# Nanobody design against bacterial DNA polymerase subunit beta

## The starting interface

The target is a bacterial DNA polymerase subunit beta, possibly a single domain of it, and the binder is a 125-residue nanobody. All complexes are modeled, and all binding outcomes are predicted from them, not measured.

Target sequence: MWKRNGLGEKEMKRQEIIRKILENEKNIRDLGVETLFLFGSAVRGDLLPESDIDILVSFAVPADYRKYINLKFFLEEILDRPVDLVMESALKPRIRKKVESEMIRVA

Starting nanobody: QVQLQESGGGTVQPGGSLKLSCSAAPEFDSSSYVMGWFRQAPGQEREFVAGIGKSGRFAYYADSVKGRFTISRDNAMNAVYLQMNSVKAEDTAVYYCAALRKLGGVNDPEKYDYWGQGTQVTVSS

The predicted pose of the binder on its target:
Amino acid sequence: MWKRNGLGEKEMKRQEIIRKILENEKNIRDLGVETLFLFGSAVRGDLLPESDIDILVSFAVPADYRKYINLKFFLEEILDRPVDLVMESALKPRIRKKVESEMIRVA
Amino acid sequence: QVQLQESGGGTVQPGGSLKLSCSAAPEFDSSSYVMGWFRQAPGQEREFVAGIGKSGRFAYYADSVKGRFTISRDNAMNAVYLQMNSVKAEDTAVYYCAALRKLGGVNDPEKYDYWGQGTQVTVSS
């Protein structure tokens, strides 16, 4: 007896987020992004409806509020979901270890 | 010919409120665009004030106006609004409504495809 489980749905949701980001990789680079990582509930497969998608960013040059807003807006528009955009430079050492243990590179 | 038309500008005292409207022409479907408000004071470059996504779900603000201004849109009315509260002398400028087709650079006026004629807001001390 074979039954479908929830792992396929979790993989498909994460895959959809990754697909949308990859489809827009050029535009993301044009916004000054060096690296983009997915972490938190979206990676762990427990992303709730309407919850924020956790994204870690490193910009090629030091970013200001304008670059941050530009990227956050772009990501929310393409993902149609709230994005909790965290700059790598803002991570404290302790939180960094936790994020780095689960994060996946998406751009 | 005119695709976006701003209204609601005028003179307001510091600490006061003013609501700007941007009406899109009937043939211009503003719901297909990210919409923005920009402003330009004499001798200054045009600067980003606020932007709003196509559905109206996500709104973004320049740091200088966050908490004081609110952008909104009504796609059924083909309109965009800027509610200006707690205005300051520094808010004196011509305010422009603009439409962005291609995502990227929401706060970069060079990226916007269509512009209104502008409406003057004057904060008198």

Numbering runs sequentially along each chain, not by an antibody scheme.

The nanobody sits across a target helix running from Tyr65 to Ile78. In CDR2, Phe58 rests against target Glu76 and the following loop at Asp80, Arg81 and Pro82. Binder Arg57 forms salt bridges with target Glu50 and Asp80, while binder Val34 and Tyr60 meet target Phe73. In CDR3, Leu103 covers target Phe74 and Glu77, and binder Val106 and Asn107 hydrogen-bond to target Asn70. This design is the first running best.

## CDR2 and CDR3 along the helix

The variant I52H/L103W/G104L is predicted to be deleterious. Binder His52 loses a faint contact with target Phe73, and binder Trp103 keeps target Phe74 but leaves Glu77. The new Leu104 reaches target Asn27 and Asp30, apparently without compensating, though the mutations cannot be judged separately.

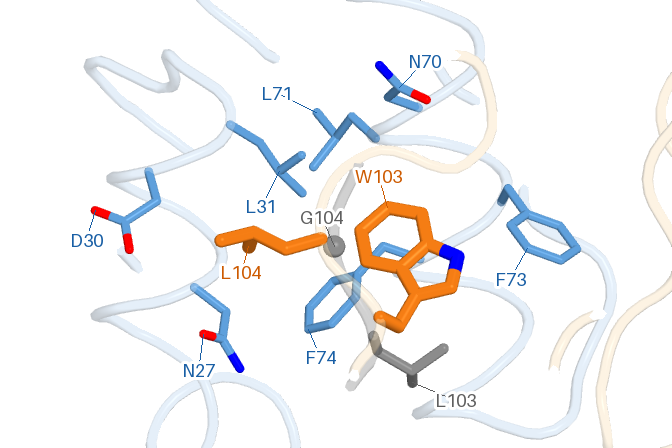
L103W and G104L near target Asn27, Asp30 and Phe74, with old side chains gray, new ones orange and target residues blue. Dashes in these pictures mark polar contacts in a single prediction; the text counts only contacts that most of the models share.

With F58T, computed binding goes down. Threonine meets target Phe73 instead of Glu76 and the Asp80 to Pro82 loop, and binder Tyr60 loses its own contact with that phenylalanine. The short side chain probably cannot span helix and loop.

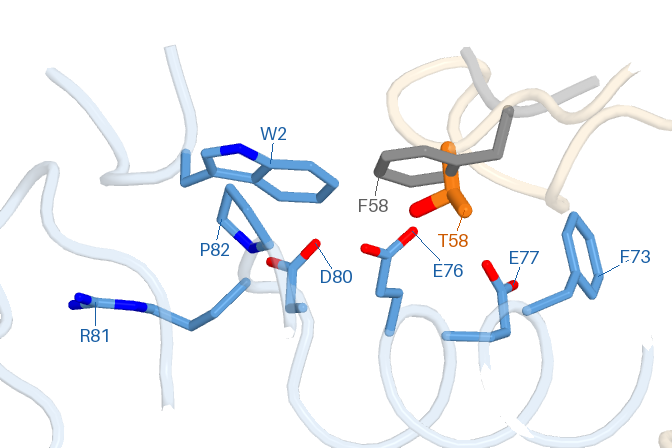
F58T beside target Phe73, Glu76, Asp80, Arg81 and Pro82.

F58P is predicted to be deleterious as well. Proline lies against target Phe73, Glu76 and Glu77 but gives up the loop, suggesting that these helix contacts are a poor substitute.

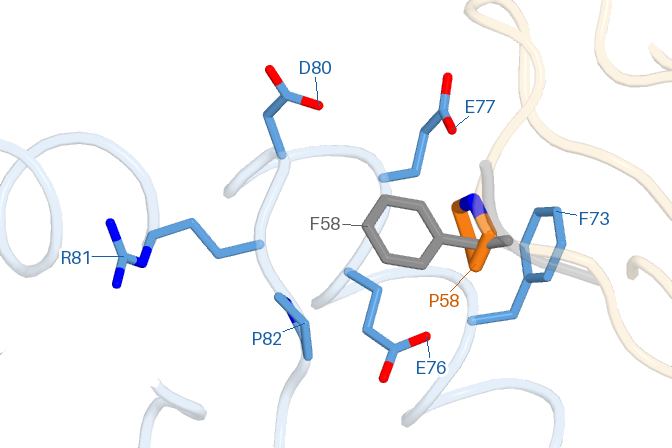
F58P with target Phe73, Glu76, Glu77 and Pro82.

F58Y/N107R sends computed binding sharply down. The nanobody can no longer be placed reliably, so contacts cannot show which mutation is responsible.

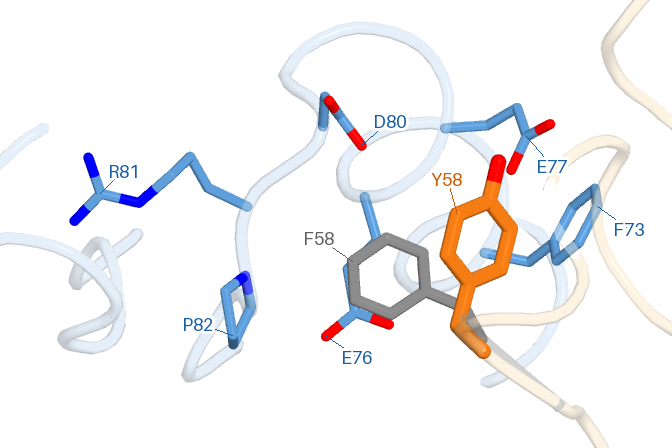
F58Y, laid onto the earlier design's pose, near target Glu76, Asp80, Arg81 and Pro82.

G53F is predicted to be strongly deleterious. Binder Gly53 only grazes target Phe73 and Glu77, and there may be no room there for a ring. The variant's placement is too uncertain to confirm this.

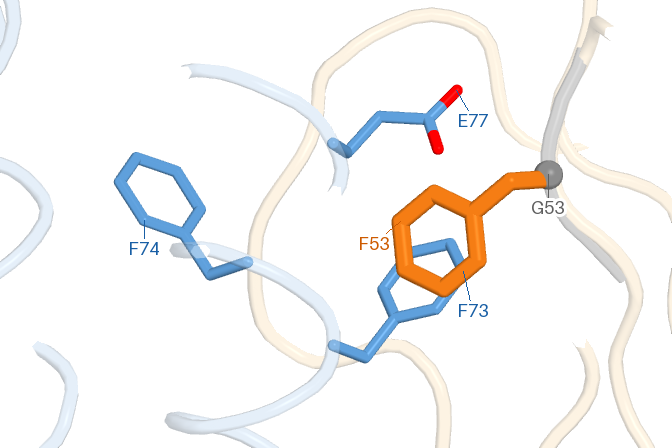
G53F, laid onto the earlier design's pose, near target Phe73, Phe74 and Glu77.

With V106A, computed binding goes up, and the variant becomes the running best. Alanine keeps the backbone hydrogen bond to target Asn70 and the contact with Phe73, while shedding valine's packing against Asn70. Binder Tyr60 gains packing against target Glu76, so a small resettling of the interface may contribute.

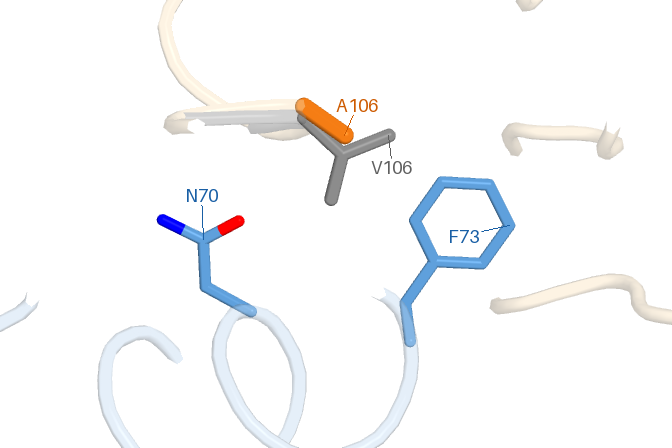
V106A beside target Asn70 and Phe73.

## CDR2 and the Asp80 to Pro82 loop

F58R is predicted to be strongly deleterious. Of the ring's target partners, arginine keeps only Pro82. Elsewhere the binder loses contacts with target Tyr65, and its Leu103 leaves target Phe73. A new salt bridge from binder Asp108 to target Arg66 apparently fails to offset this.

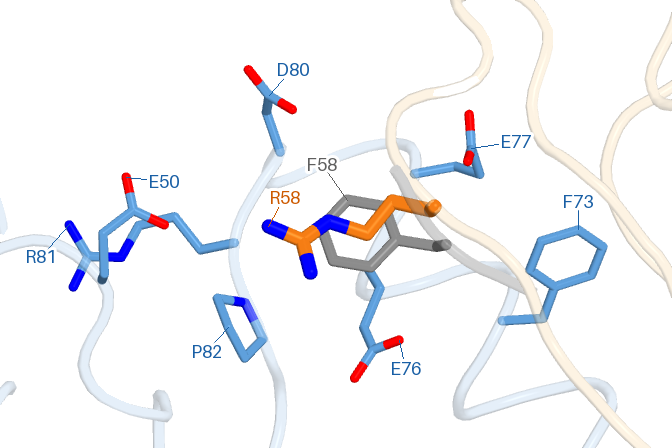
F58R among target Glu76, Glu77, Asp80 and Pro82.

For F58Y alone, computed binding goes far down. Tyrosine keeps the ring's contacts and adds a hydrogen bond to the backbone of target Arg81, so local contacts do not explain the drop. The cost may lie elsewhere: binder Tyr60 loses packing with target Glu76, and binder Asn107 loses some contact with target Arg66 and Asn70.

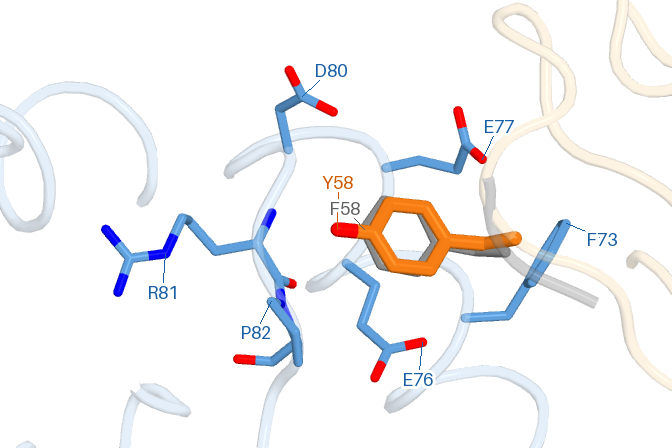
F58Y with target Glu76, Asp80, Arg81 and Pro82.

The pair S30F/F58R is predicted to be strongly deleterious, and it yields no dependable complex. Binder Ser30 has no lasting target contact to lose, and F58R alone could account for the result.

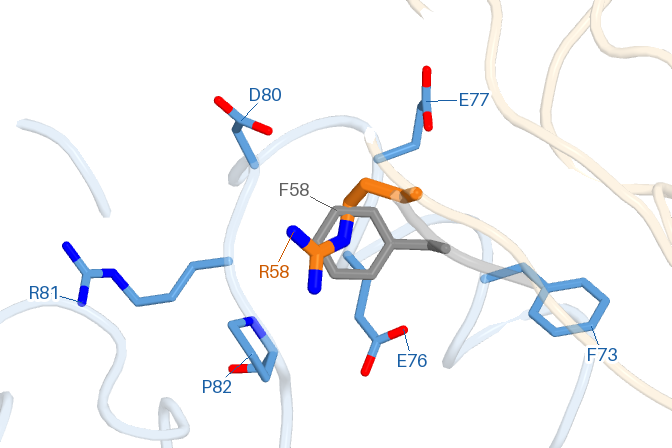
F58R near target Phe73, Glu76, Asp80 and Pro82.

G53M/R57Q/D108E takes computed binding steeply down, leaving the binding geometry unresolved. Glutamine cannot keep binder Arg57's salt bridge to target Asp80, and methionine may crowd the helix. Binder Asp108 only brushes target Arg66 beforehand. None of these effects is isolated.

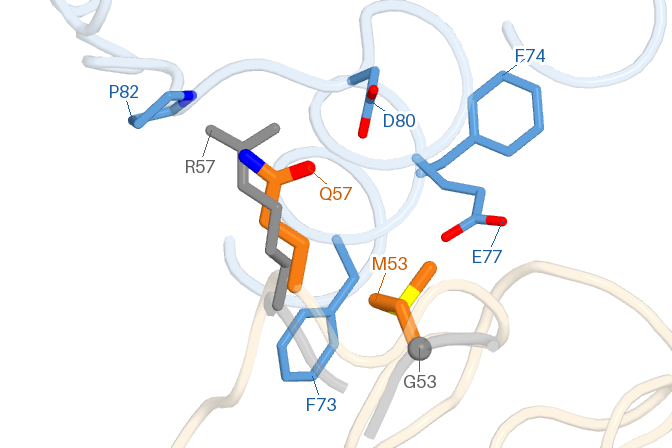
R57Q and G53M near target Phe73, Glu77 and Asp80.

## Around target Arg66, Asn70 and Leu31

F58R/N107L is predicted to be neutral and is not carried forward. Binder Arg58 now forms salt bridges with target Glu77 and Asp80. Binder Leu107 replaces asparagine's hydrogen bonds to target Arg66 with packing against Arg66 and Ile69, and its backbone bonds to target Asn70. Since F58R alone fares much worse, N107L appears to compensate.

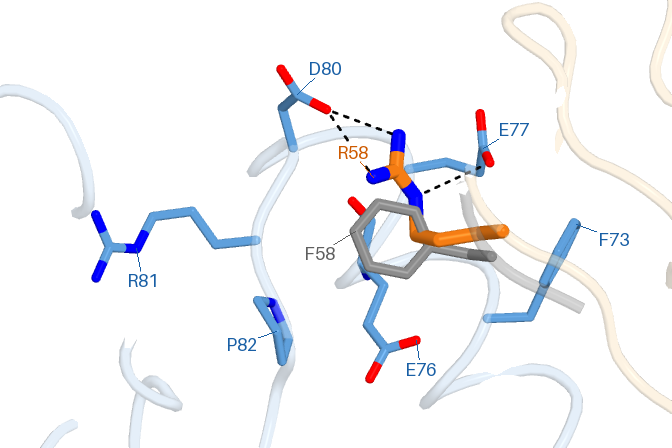
F58R beside target Glu76, Glu77 and Asp80.

G105Y/N107L is predicted to be beneficial and becomes the running best. Binder Tyr105 lies against target Leu31, which glycine scarcely reaches, and binder Leu107 again covers target Arg66 and Ile69. Binder Asp108 gains a salt bridge to target Arg66 and a hydrogen bond to Asn70. The added nonpolar packing and charge pairing plausibly outweigh lost contacts with target Tyr65 and Glu76.

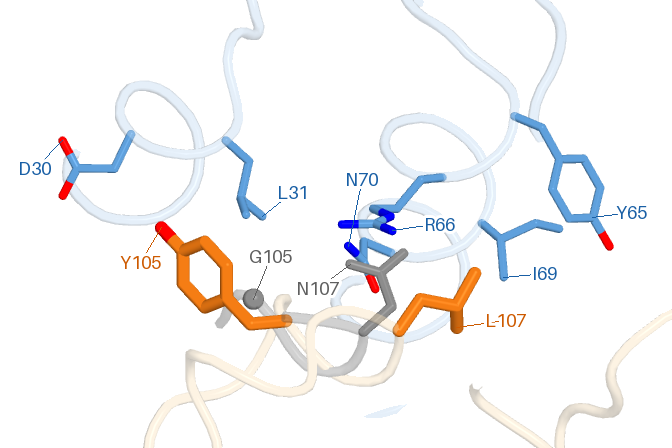
G105Y and N107L with target Leu31, Arg66, Ile69 and Asn70.

After Y105L, computed binding goes down. Leucine still meets target Leu31, and contacts with target Tyr65 return, but binder Asp108 loses its bonds to target Arg66 and Asn70. Tyrosine may help hold CDR3 where those bonds can form.

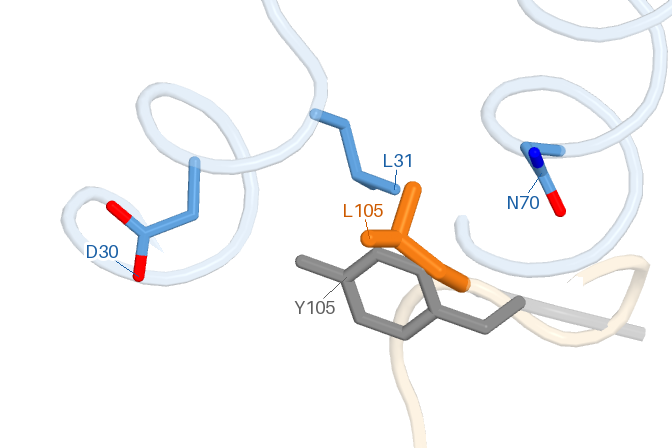
Y105L beside target Asp30, Leu31 and Asn70.

The variant L103I/L107G/D108S is predicted to be strongly deleterious. Binder Ile103 retains leucine's partners, but Gly107 has no side chain to cover target Arg66 and Ile69. Serine forfeits the salt bridge to that arginine, although binder Glu110 forms one instead. The losses at binder positions 107 and 108 are the likelier causes.

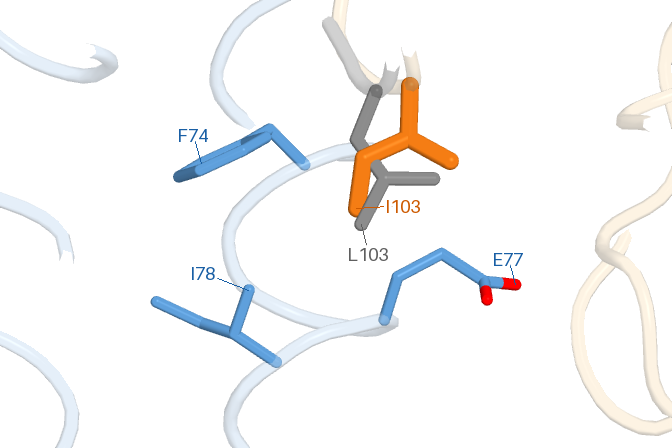
L103I with target Phe74, Glu77 and Ile78.

## The helix face around Phe73 and Phe74

With S30F/A59T/A106L, computed binding goes up, giving a new running best. Binder Phe30 makes no persistent target contact, Thr59 just reaches target Phe73, and binder Leu106 keeps alanine's partners. Leucine may cover that ring more fully, but the contacts neither explain the gain nor single out a mutation.

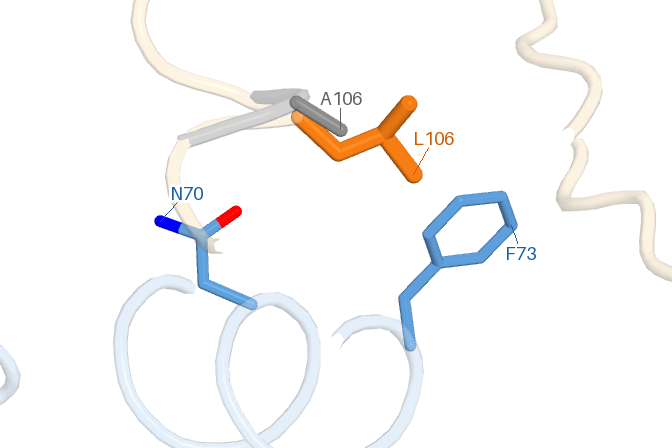
A106L beside target Asn70 and Phe73.

For I52F/L103M/L107F, computed binding goes sharply down. Binder Met103 and Phe107 keep their predecessors' partners, while Phe52 loses a marginal contact with target Phe73. Binder Ser55 even gains hydrogen bonding to target Glu77. The contacts offer little explanation, though the added bulk may strain the binder's loops.

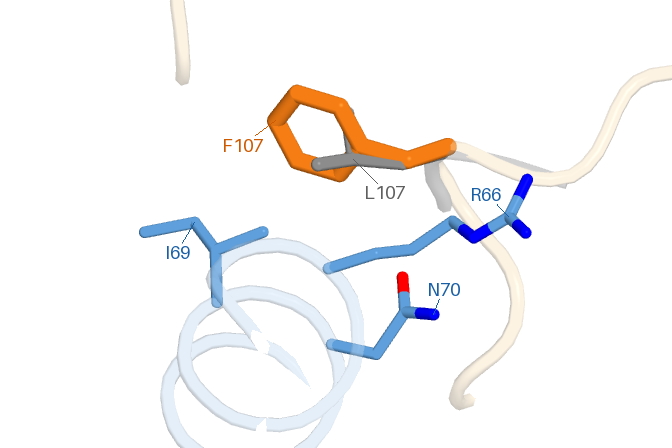
L107F with target Arg66, Ile69 and Asn70.

Y60A is predicted to be neutral, and the running best keeps its tyrosine. Alanine gives up the hydrogen bond and packing with target Tyr65 and only skims Ile69 and Phe73. Despite its broad contact, the tyrosine seems to add little net benefit.

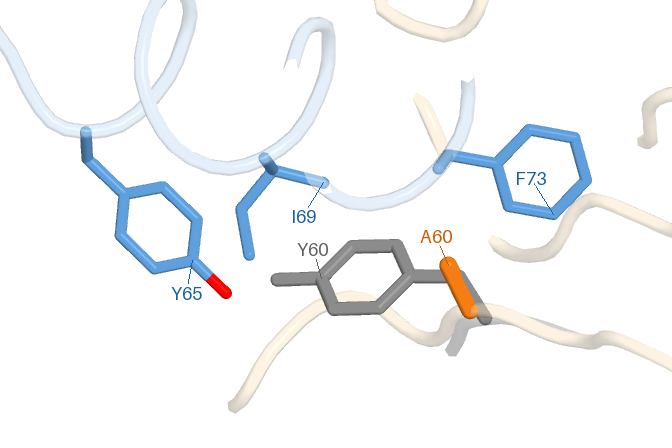
Y60A near target Tyr65, Ile69 and Phe73.

L103F/Y105F/L106F is predicted to be strongly deleterious. The rings keep the earlier partners and extend to target Ile78, Asp30, and Ile69 with Asn70, respectively. Lost contacts therefore do not explain the drop; crowding in CDR3 or removal of the tyrosine hydroxyl might.

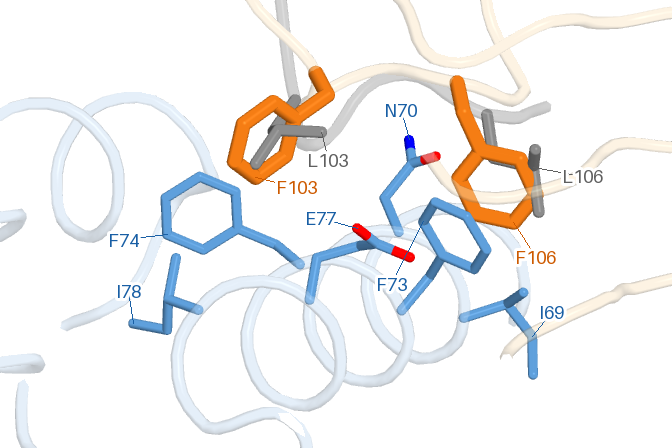
L103F and L106F among target Ile69, Asn70, Phe73, Phe74 and Ile78.

## The whole interface

The overall best design is the running best reached with S30F/A59T/A106L. Relative to the start it carries S30F/A59T/G105Y/V106L/N107L. Its computed binding is far better, and its interface is modeled with confidence.

Final nanobody: QVQLQESGGGTVQPGGSLKLSCSAAPEFDFSSYVMGWFRQAPGQEREFVAGIGKSGRFTYYADSVKGRFTISRDNAMNAVYLQMNSVKAEDTAVYYCAALRKLGYLLDPEKYDYWGQGTQVTVSS

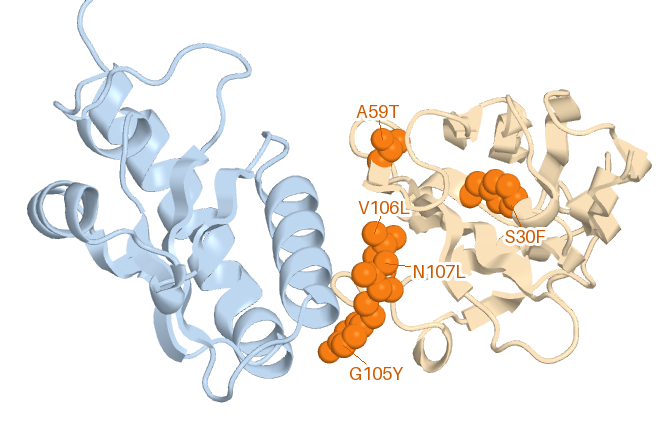
The final complex, with the target pale blue, the binder pale orange and side chains that differ from the start as orange spheres.

The predictions favor a binder that covers the target helix and holds on at both ends. At the loop end, they favor phenylalanine at binder position 58, spanning target Phe73, Glu76 and Asp80 to Pro82. Nearby, binder Gly53 is best left small, and Arg57 supplies a positive charge for target Asp80, although it is never tested alone.

Toward the other end, the favored combination is binder Tyr105 against target Leu31, binder Leu107 against target Arg66 and Ile69, and an acidic binder Asp108 paired with that arginine. The backbone at binder positions 106 and 107 bonds to target Asn70. In between, aliphatic side chains suit the target's rings: binder Leu103 on target Phe74, and alanine or leucine at binder position 106 on target Phe73. Binder position 60 tolerates alanine.

The predictions argue against bulk at binder position 53, leucine at 105, and threonine, proline or tyrosine at 58, where arginine breaks even only alongside N107L. They also disfavor the combinations that trim binder positions 107 and 108 together or introduce several phenylalanines along the helix, even when those rings touch more of the target.